The surface this nanobody covered, on a bacterial transposase IS200-like domain-containing protein, was a tyrosine-bearing loop and a neighbouring helix carrying leucines and an arginine. All structures and outcomes here were computed, and none was measured.

Target: MPSVRISKELASGIYYLTFTVRNWYYIFDRHNRFQILADSLKYCQKNKGVKIYAYVFMINHLHLIASGYDMIGFVRDFKRHTSKEMQNNIIATELGVLRLFDLGNGKYEFWSRTNMPKMIESEEYIIQKINYVHANPVRRQYVKKPEDWMWSSANPDSDIVIEPLVL

Starting nanobody: EVQLVESGGGTVQPGGSLRLSCEVSGTISSIFIMGWDRQAPGKQRELVATIYSSGRTKYADSVKGRFAISRDKDKNTVYLEMNNLKPEDTAVYYCDVLYRDRTDGGLLSSWGQGTQVTVSS

This is the structural model for those sequences.
């Protein structure tokens, strides 16, 4: 077994996060919706102390490897903000899709409730998870190489600031 | 590769009736939600009627009691019975579907090209 050397970021809690659209609905690949996700992450980097080590936006979910001083608050605030922005976007662009997310009593539910943050406990596993995250668009046949997916930290032109890992 | 074909539109006098139908074809493992929306000239598109996989229905207030949505589960076809039509019901009516094309895939949506309903004296 390789020795598990916990970096300062790993010791403070680095999490693997998945945010999944309700009912696995394919939604992000149109109407500038990937940009809504990116803008909200950049806001959280600036204003919520979130450090992002890797990300990928898929068409019906996203994966994030991140740390911060209040990860519970980040998850809550990110979901609330993106849910509102997506609702406004859907109303303006694809009203019929609102049926999926409108619960009929004034409530709107965009994200699946089964968000289970998983703390990453070793350097070996964080590298493994980063590679897994970056390979996801290749596995789903969106692109041939991880770096070709615009909405991924594998892309060198990514405009989301990626924190270096000191391992 | 899902196609929706609306039919049954036309011109009718106030108080008249029409029955719209929408046949969904293509690779579909299951249909989750079907519905109708409409767009009158110069107005925003609005939700008209919805039928859920449970059979539950929902209607816009402006059409309650006059319109009825139903589906034929065997043929992937949804219907809108429109009764006591008013000039305000004049619009292009669109059929919408939320569906799965594979048992392990995500949920998708599609809509038709629309069918014109005109209510005039």
């Amino acid at each position: 077994m390789p020795s598990v050397r916990i970096s300062k970021e790993l010791a403070s809690g680095i999490y693997y996060l998945t945010f999944t659209v309700r009912n696995w609905y394919y939604i992000f690949d149109r109407h500038n919706r990937f940009q809504i996700l990116a803008d909200s992450l950049k806001y959280c980097q600036k204003n919520k102390g979130v450090k992002i080590y890797a990300y990928v936006f898929m068409i019906n979910h996203l994966h994030l490897i991140a740390s911060g001083y209040d990860m519970i608050g980040f998850v809550r605030d990110f979901k609330r903000h993106t849910s509102k922005e997506m609702q406004n976007n859907i109303i303006a662009t694809e009203l019929g899709v609102l049926r999926l997310f409108d619960l009929g009593n004034g409530k709107y539910e965009f994200w699946s409730r089964t968000n289970m943050p998983k703390m990453i406990e070793s350097e070996e596993y964080i590298i493994q998870k980063i590679n897994y995250v970056h390979a996801n668009p290749v596995r789903r046949q969106y692109v041939k190489k991880p770096e070709d997916w615009m909405w991924s930290s594998a892309n060198p032109d990514s405009d989301i600031v990626i924190e270096p890992l000191v391992l | 590769e899902v196609q929706l074909v609306e039919s049954g539109g036309g011109t009718v006098q106030p108080g008249g009736s029409l029955r719209l139908s929408c046949e969904v074809s293509g690779t579909i493992s299951s249909i989750f939600i079907m519905g109708w929306d409409r767009q009158a000239p110069g107005k925003q598109r609005e939700l008209v009627a919805t039928i859920y996989s449970s059979g539950r229905t929902k209607y816009a207030d402006s059409v309650k009691g006059r319109f009825a949505i139903s589906r034929d589960k065997d043929k992937n076809t949804v219907y809108l019975e429109m009764n006591n039509l008013k000039p305000e019901d004049t619009a292009v009516y669109y059929c919408d579907v939320l569906y799965r094309d594979r048992t392990d895939g995500g949920l998708l949506s599609s809509w038709g090209q629309g069918t014109q309903v005109t209510v005039s004296s």

Numbering runs sequentially along each chain, without an antibody scheme. The binder's CDR3 lay along the target's N23 to Y26 loop, while framework and CDR residues surrounded R99 on the target's helix. Every substitution was in the binder and was made on the best design so far.

Predicted binding by the G35I variant trailed far behind that of the starting design. This CDR1 glycine had only grazed target R99, and with isoleucine no reliable complex emerged. A branched side chain probably crowded the space around the arginine.

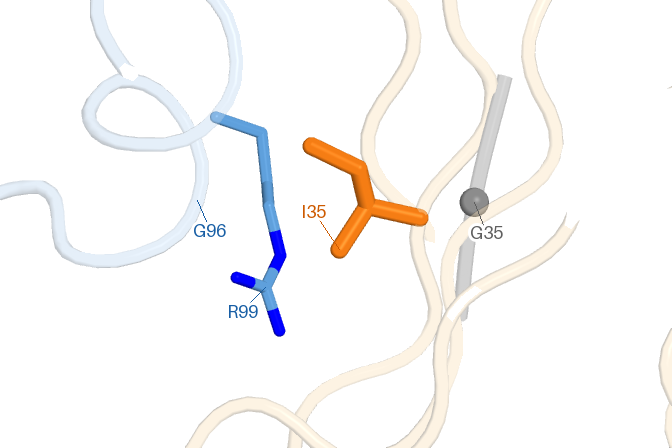
G35I near target G96 and R99, with the old side chain gray, the new one orange and target residues blue. Here and below, any dashes link polar atoms that lie close in one sampled model; some don't hold up in repeat predictions, and the text doesn't count them.

Put simply, T50Y was predicted to make the binder stick much less tightly. The CDR2 threonine had both hydrogen bonded to and packed against target R99, whereas tyrosine gave no dependable pose. Both carry a hydroxyl, but the ring holds it much farther out and may not have fitted.

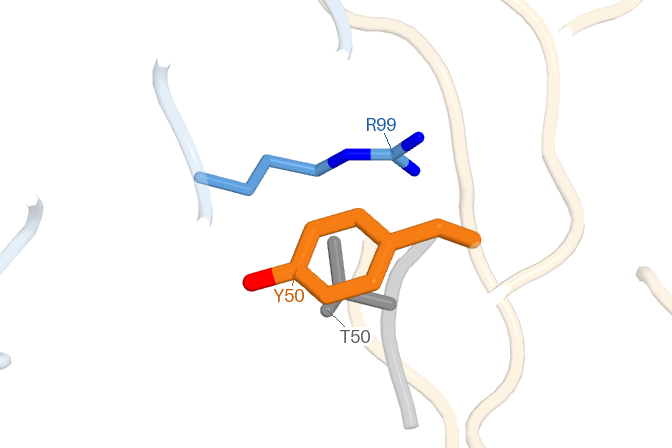
T50Y beside target R99.

For L107Q, the prediction was essentially unaltered binding. This CDR3 leucine had packed against target N23, Y25 and L100 and paired its backbone with W24 and Y26. Glutamine lay against Y25 and Y26 and hydrogen bonded to the Y26 backbone. Binder F32 and L98 lost their packing, but new contacts with target E94 and L95 may have compensated.

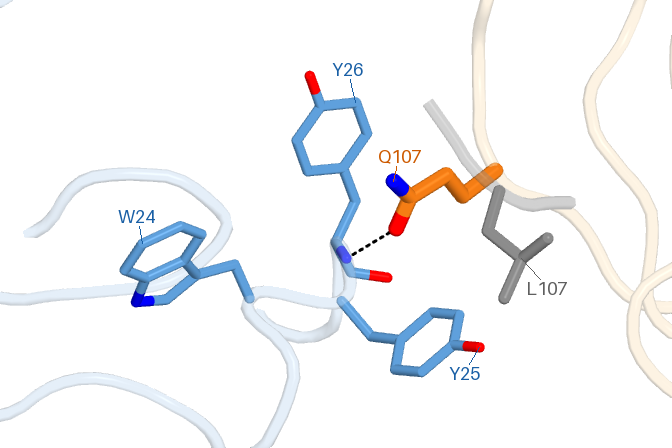
L107Q with target W24, Y25 and Y26, the old binder laid onto the new pose.

Computed binding with F32M and S109W resembled that of the starting design. In CDR1, methionine hardly reached target L100, where phenylalanine had packed on both N23 and L100. In CDR3, tryptophan traded serine's hydrogen bond and packing with target Y25 for packing on E94, G96 and V97. Backbone bonds to the target loop also went, so gains and losses perhaps cancelled.

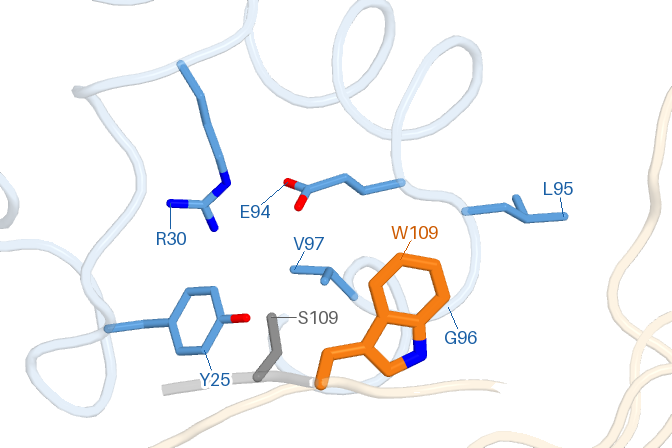
S109W among target Y25, R30 and E94 to V97.

L98I was expected to make the binder stick more tightly, and it was carried forward. The CDR3 side chain switched from target Y25 to L100, a natural hydrophobic partner. In the framework, D37 gained a salt bridge to target R99 and W111 packed on E94, although binder G106 lost its backbone bond to Y26. Branching nearer the backbone seemingly seated the binder better against the helix.

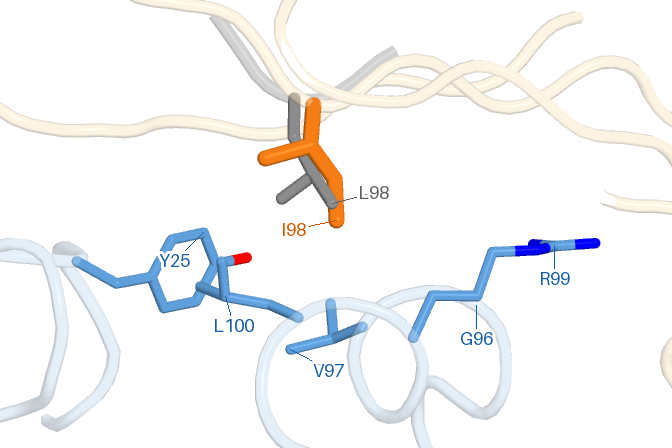
L98I with target Y25, G96, V97, R99 and L100.

With L107I and L108Y, the calculation indicated impaired binding. Isoleucine kept only the packing on target Y25, giving up N23, L100 and the backbone pairing with W24 and Y26. Tyrosine merely brushed the target, where L108 had rested on Y26. A looser hold on the loop was the likely cost, though neither substitution was tested alone.

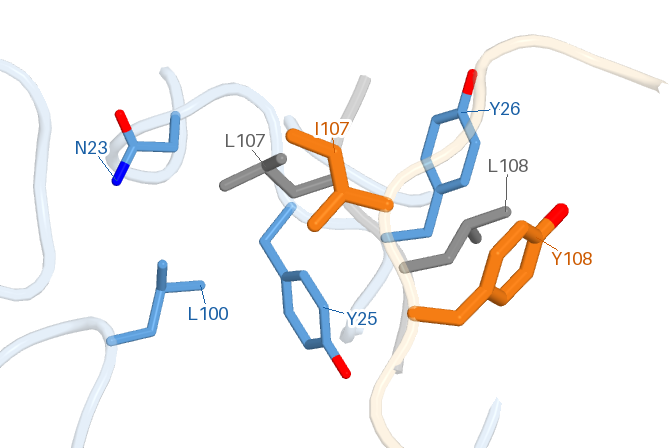
L107I and L108Y against target N23, Y25, Y26 and L100.

Modelled binding by the G35W and D96L variant fell far below that of the best design so far, with no credible pose. It added a large ring beside target R99 and removed a CDR3 salt bridge to that arginine. Given the isoleucine result, crowding at binder position 35 was a plausible cause, but the two effects could not be separated.

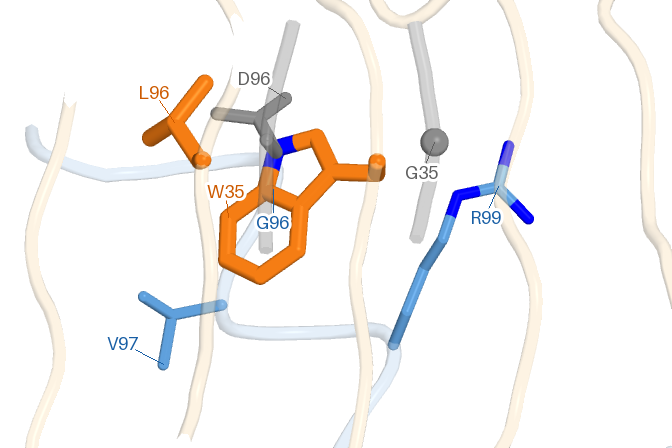
G35W and D96L near target G96, V97 and R99.

Together, T103R and G105E were predicted to tighten binding, and both were kept. Neither CDR3 position had touched the target steadily, and the new arginine still did not. The glutamate hydrogen bonded to target Y26 and formed a salt bridge with R140, as suits a carboxylate near a hydroxyl and a positive charge. The gain nevertheless belonged to the pair.

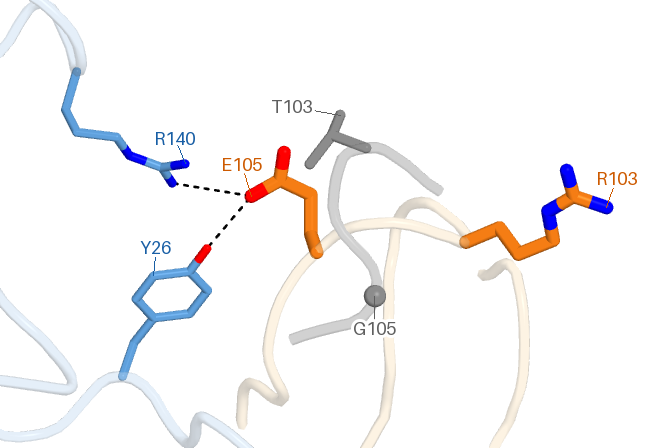
G105E and T103R, with target Y26 and R140.

The forecast for S54N was binding much as before. Neither serine nor asparagine at this CDR2 position made a lasting target contact. Binder E105 lost its hydrogen bond to target Y26 at no evident cost.

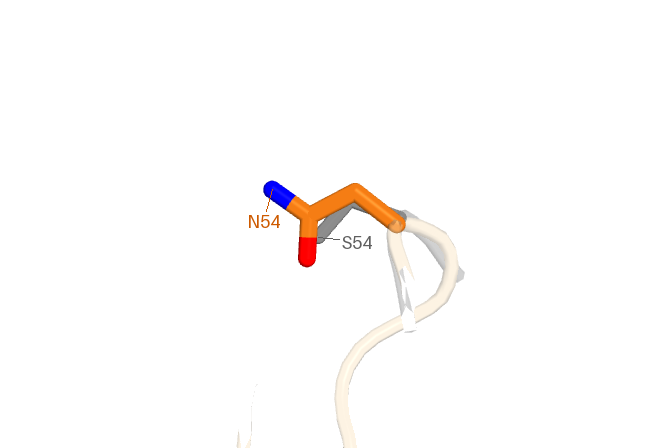
S54N, with no target residue close enough to be drawn.

Predicted binding with Y52H and S109Y lagged behind that of the best design so far. CDR2 position 52 only skimmed target R99 either way. Like the earlier tryptophan, tyrosine at 109 left target Y25 for E94, G96 and V97, and it also bonded to the G96 backbone. Binder E105, L107 and L108 all lost contacts with target Y26, a loss the new packing may not have repaid here.

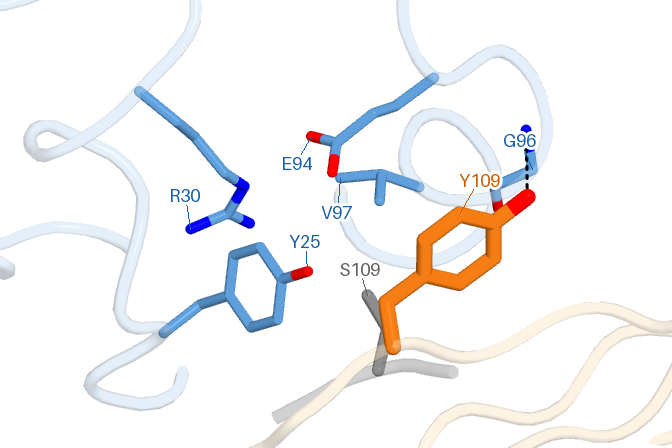
S109Y among target Y25, R30, E94, G96 and V97.

L107R with L108R was expected to make the binder stick far less tightly. The arginines retained the backbone pairing and the packing on target N23, Y25 and Y26, but binder positions 107 and 32 both lost target L100, and E105 lost its bond to Y26. Two added charges on a largely aromatic and aliphatic patch may have been costly to bury.

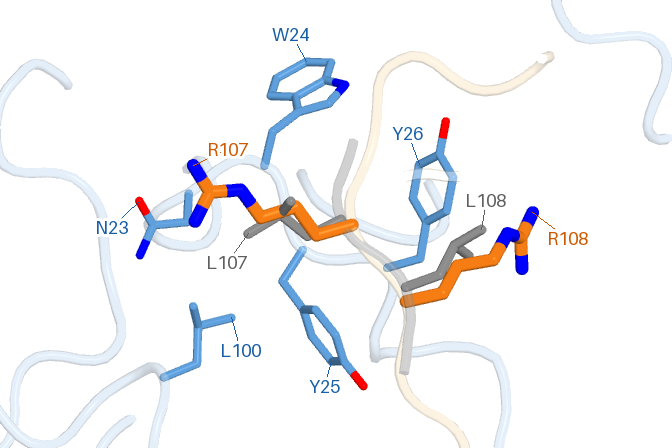
L107R and L108R along target N23 to Y26 and L100.

For D96I, the computed result was improved binding, and it joined the best design so far. Aspartate's salt bridge to target R99 gave way to isoleucine packing on target G96. Binder W111 gained contact with V97, while I98 lost L100. With binder D37 already pairing with the arginine, a second acid was probably less useful than a hydrophobic group over the helix.

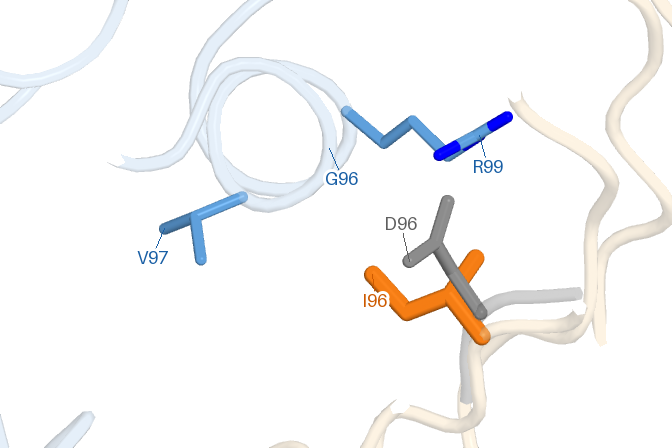
D96I beside target G96, V97 and R99.

Binding by the Y52N and K58N variant was predicted to trail the best design so far by a wide margin, and no trustworthy pose was found. These CDR2 residues had only lightly touched the target, Y52 at R99 and K58 at D102 and G104. Such slight contacts did not explain the result.

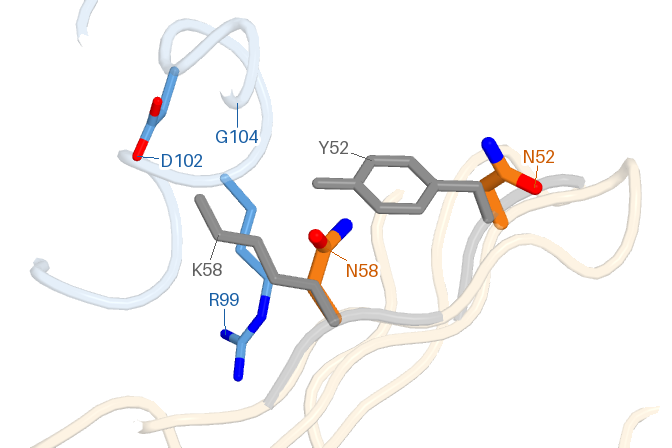
Y52N and K58N near target R99, D102 and G104, the variant laid onto the earlier design's pose.

In short, G106Y was modelled as sticking much less tightly. The CDR3 glycine had skirted target N23, W24, Y26 and N60. Tyrosine packed on Y26 and hydrogen bonded to Y26 and R140, but its neighbours paid: binder E105 lost its bond to Y26, L107 its backbone bond to W24, and S109 its packing on Y25. Glycine's smallness or flexibility may have let CDR3 lie close.

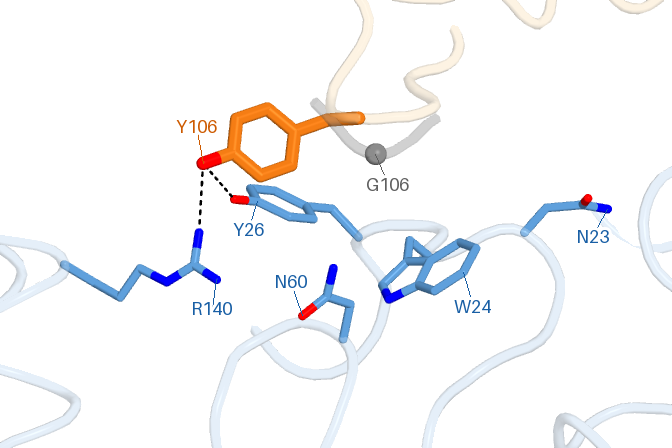
G106Y with target N23, W24, Y26, N60 and R140.

The prediction for L107N was severely impaired binding. Asparagine preserved the backbone pairing and the packing on target Y25, and bonded to the N23 backbone, but no longer packed on N23 or L100. Since glutamine had been tolerated in an earlier design, polarity alone was not the explanation. The shorter amide perhaps filled the site poorly without finding compensating contacts on the helix.

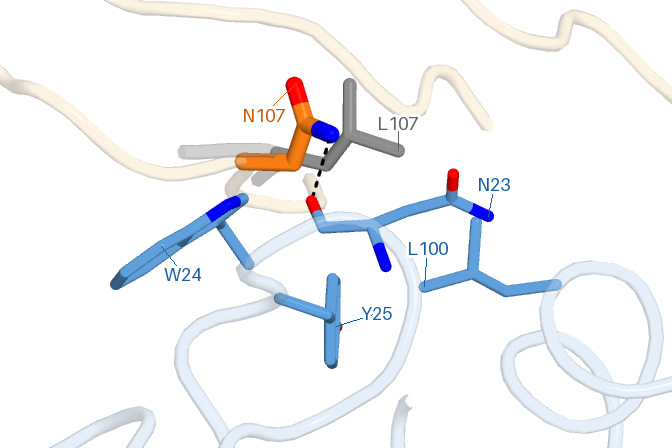
L107N with target N23, W24, Y25 and L100.

Computed binding by the E105V variant matched that of the best design so far. Valine gave up the bonds to target Y26 and R140 and only grazed N23 and W24, while binder D104 took up hydrogen bonding and packing with Y26. The salt bridge therefore looked dispensable, and the substitution was not kept.

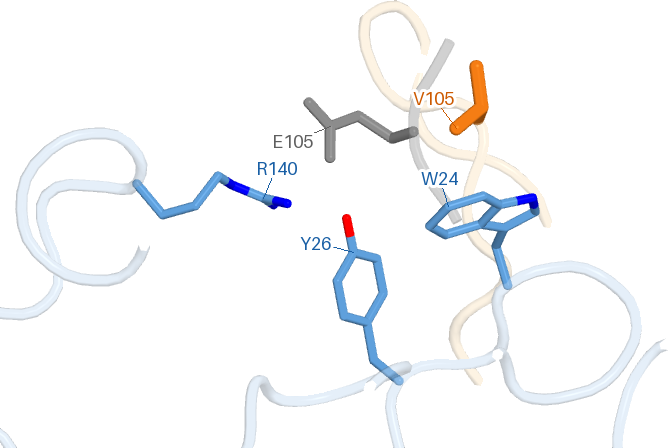
E105V near target W24, Y26 and R140.

The best design overall carried D96I, L98I, T103R and G105E. It was predicted to bind far better than the starting nanobody, with a confidently modelled interface.

Final design: EVQLVESGGGTVQPGGSLRLSCEVSGTISSIFIMGWDRQAPGKQRELVATIYSSGRTKYADSVKGRFAISRDKDKNTVYLEMNNLKPEDTAVYYCIVIYRDRRDEGLLSSWGQGTQVTVSS

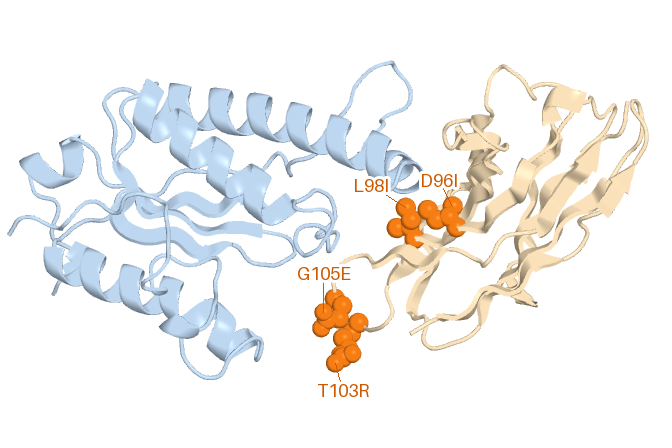
The whole final complex, target pale blue and binder pale orange, with side chains that differ from the start as orange spheres.

For this target, the predictions favored a snug enclosure for its R99, built from the binder's W36 and A49 backbones, a small hydroxyl at T50, an acid at D37, and packing from I33 and L47. Beside it, they favored isoleucine at binder positions 96 and 98, with W111 covering target E94 to V97. Along the target's N23 to Y26 loop, they favored glycine at binder 106, leucines at 107 and 108, and serine at 109, with backbone pairing from 107 and F32 packing on target N23 and L100. Binder positions 54 and 105 tolerated the alternatives tried.

The predictions argued against bulk at binder positions 35, 50 and 106, asparagine at 107, paired arginines at 107 and 108, and paired asparagines at 52 and 58. Large aromatics at 109 reached the helix but brought no predicted gain in the combinations tried.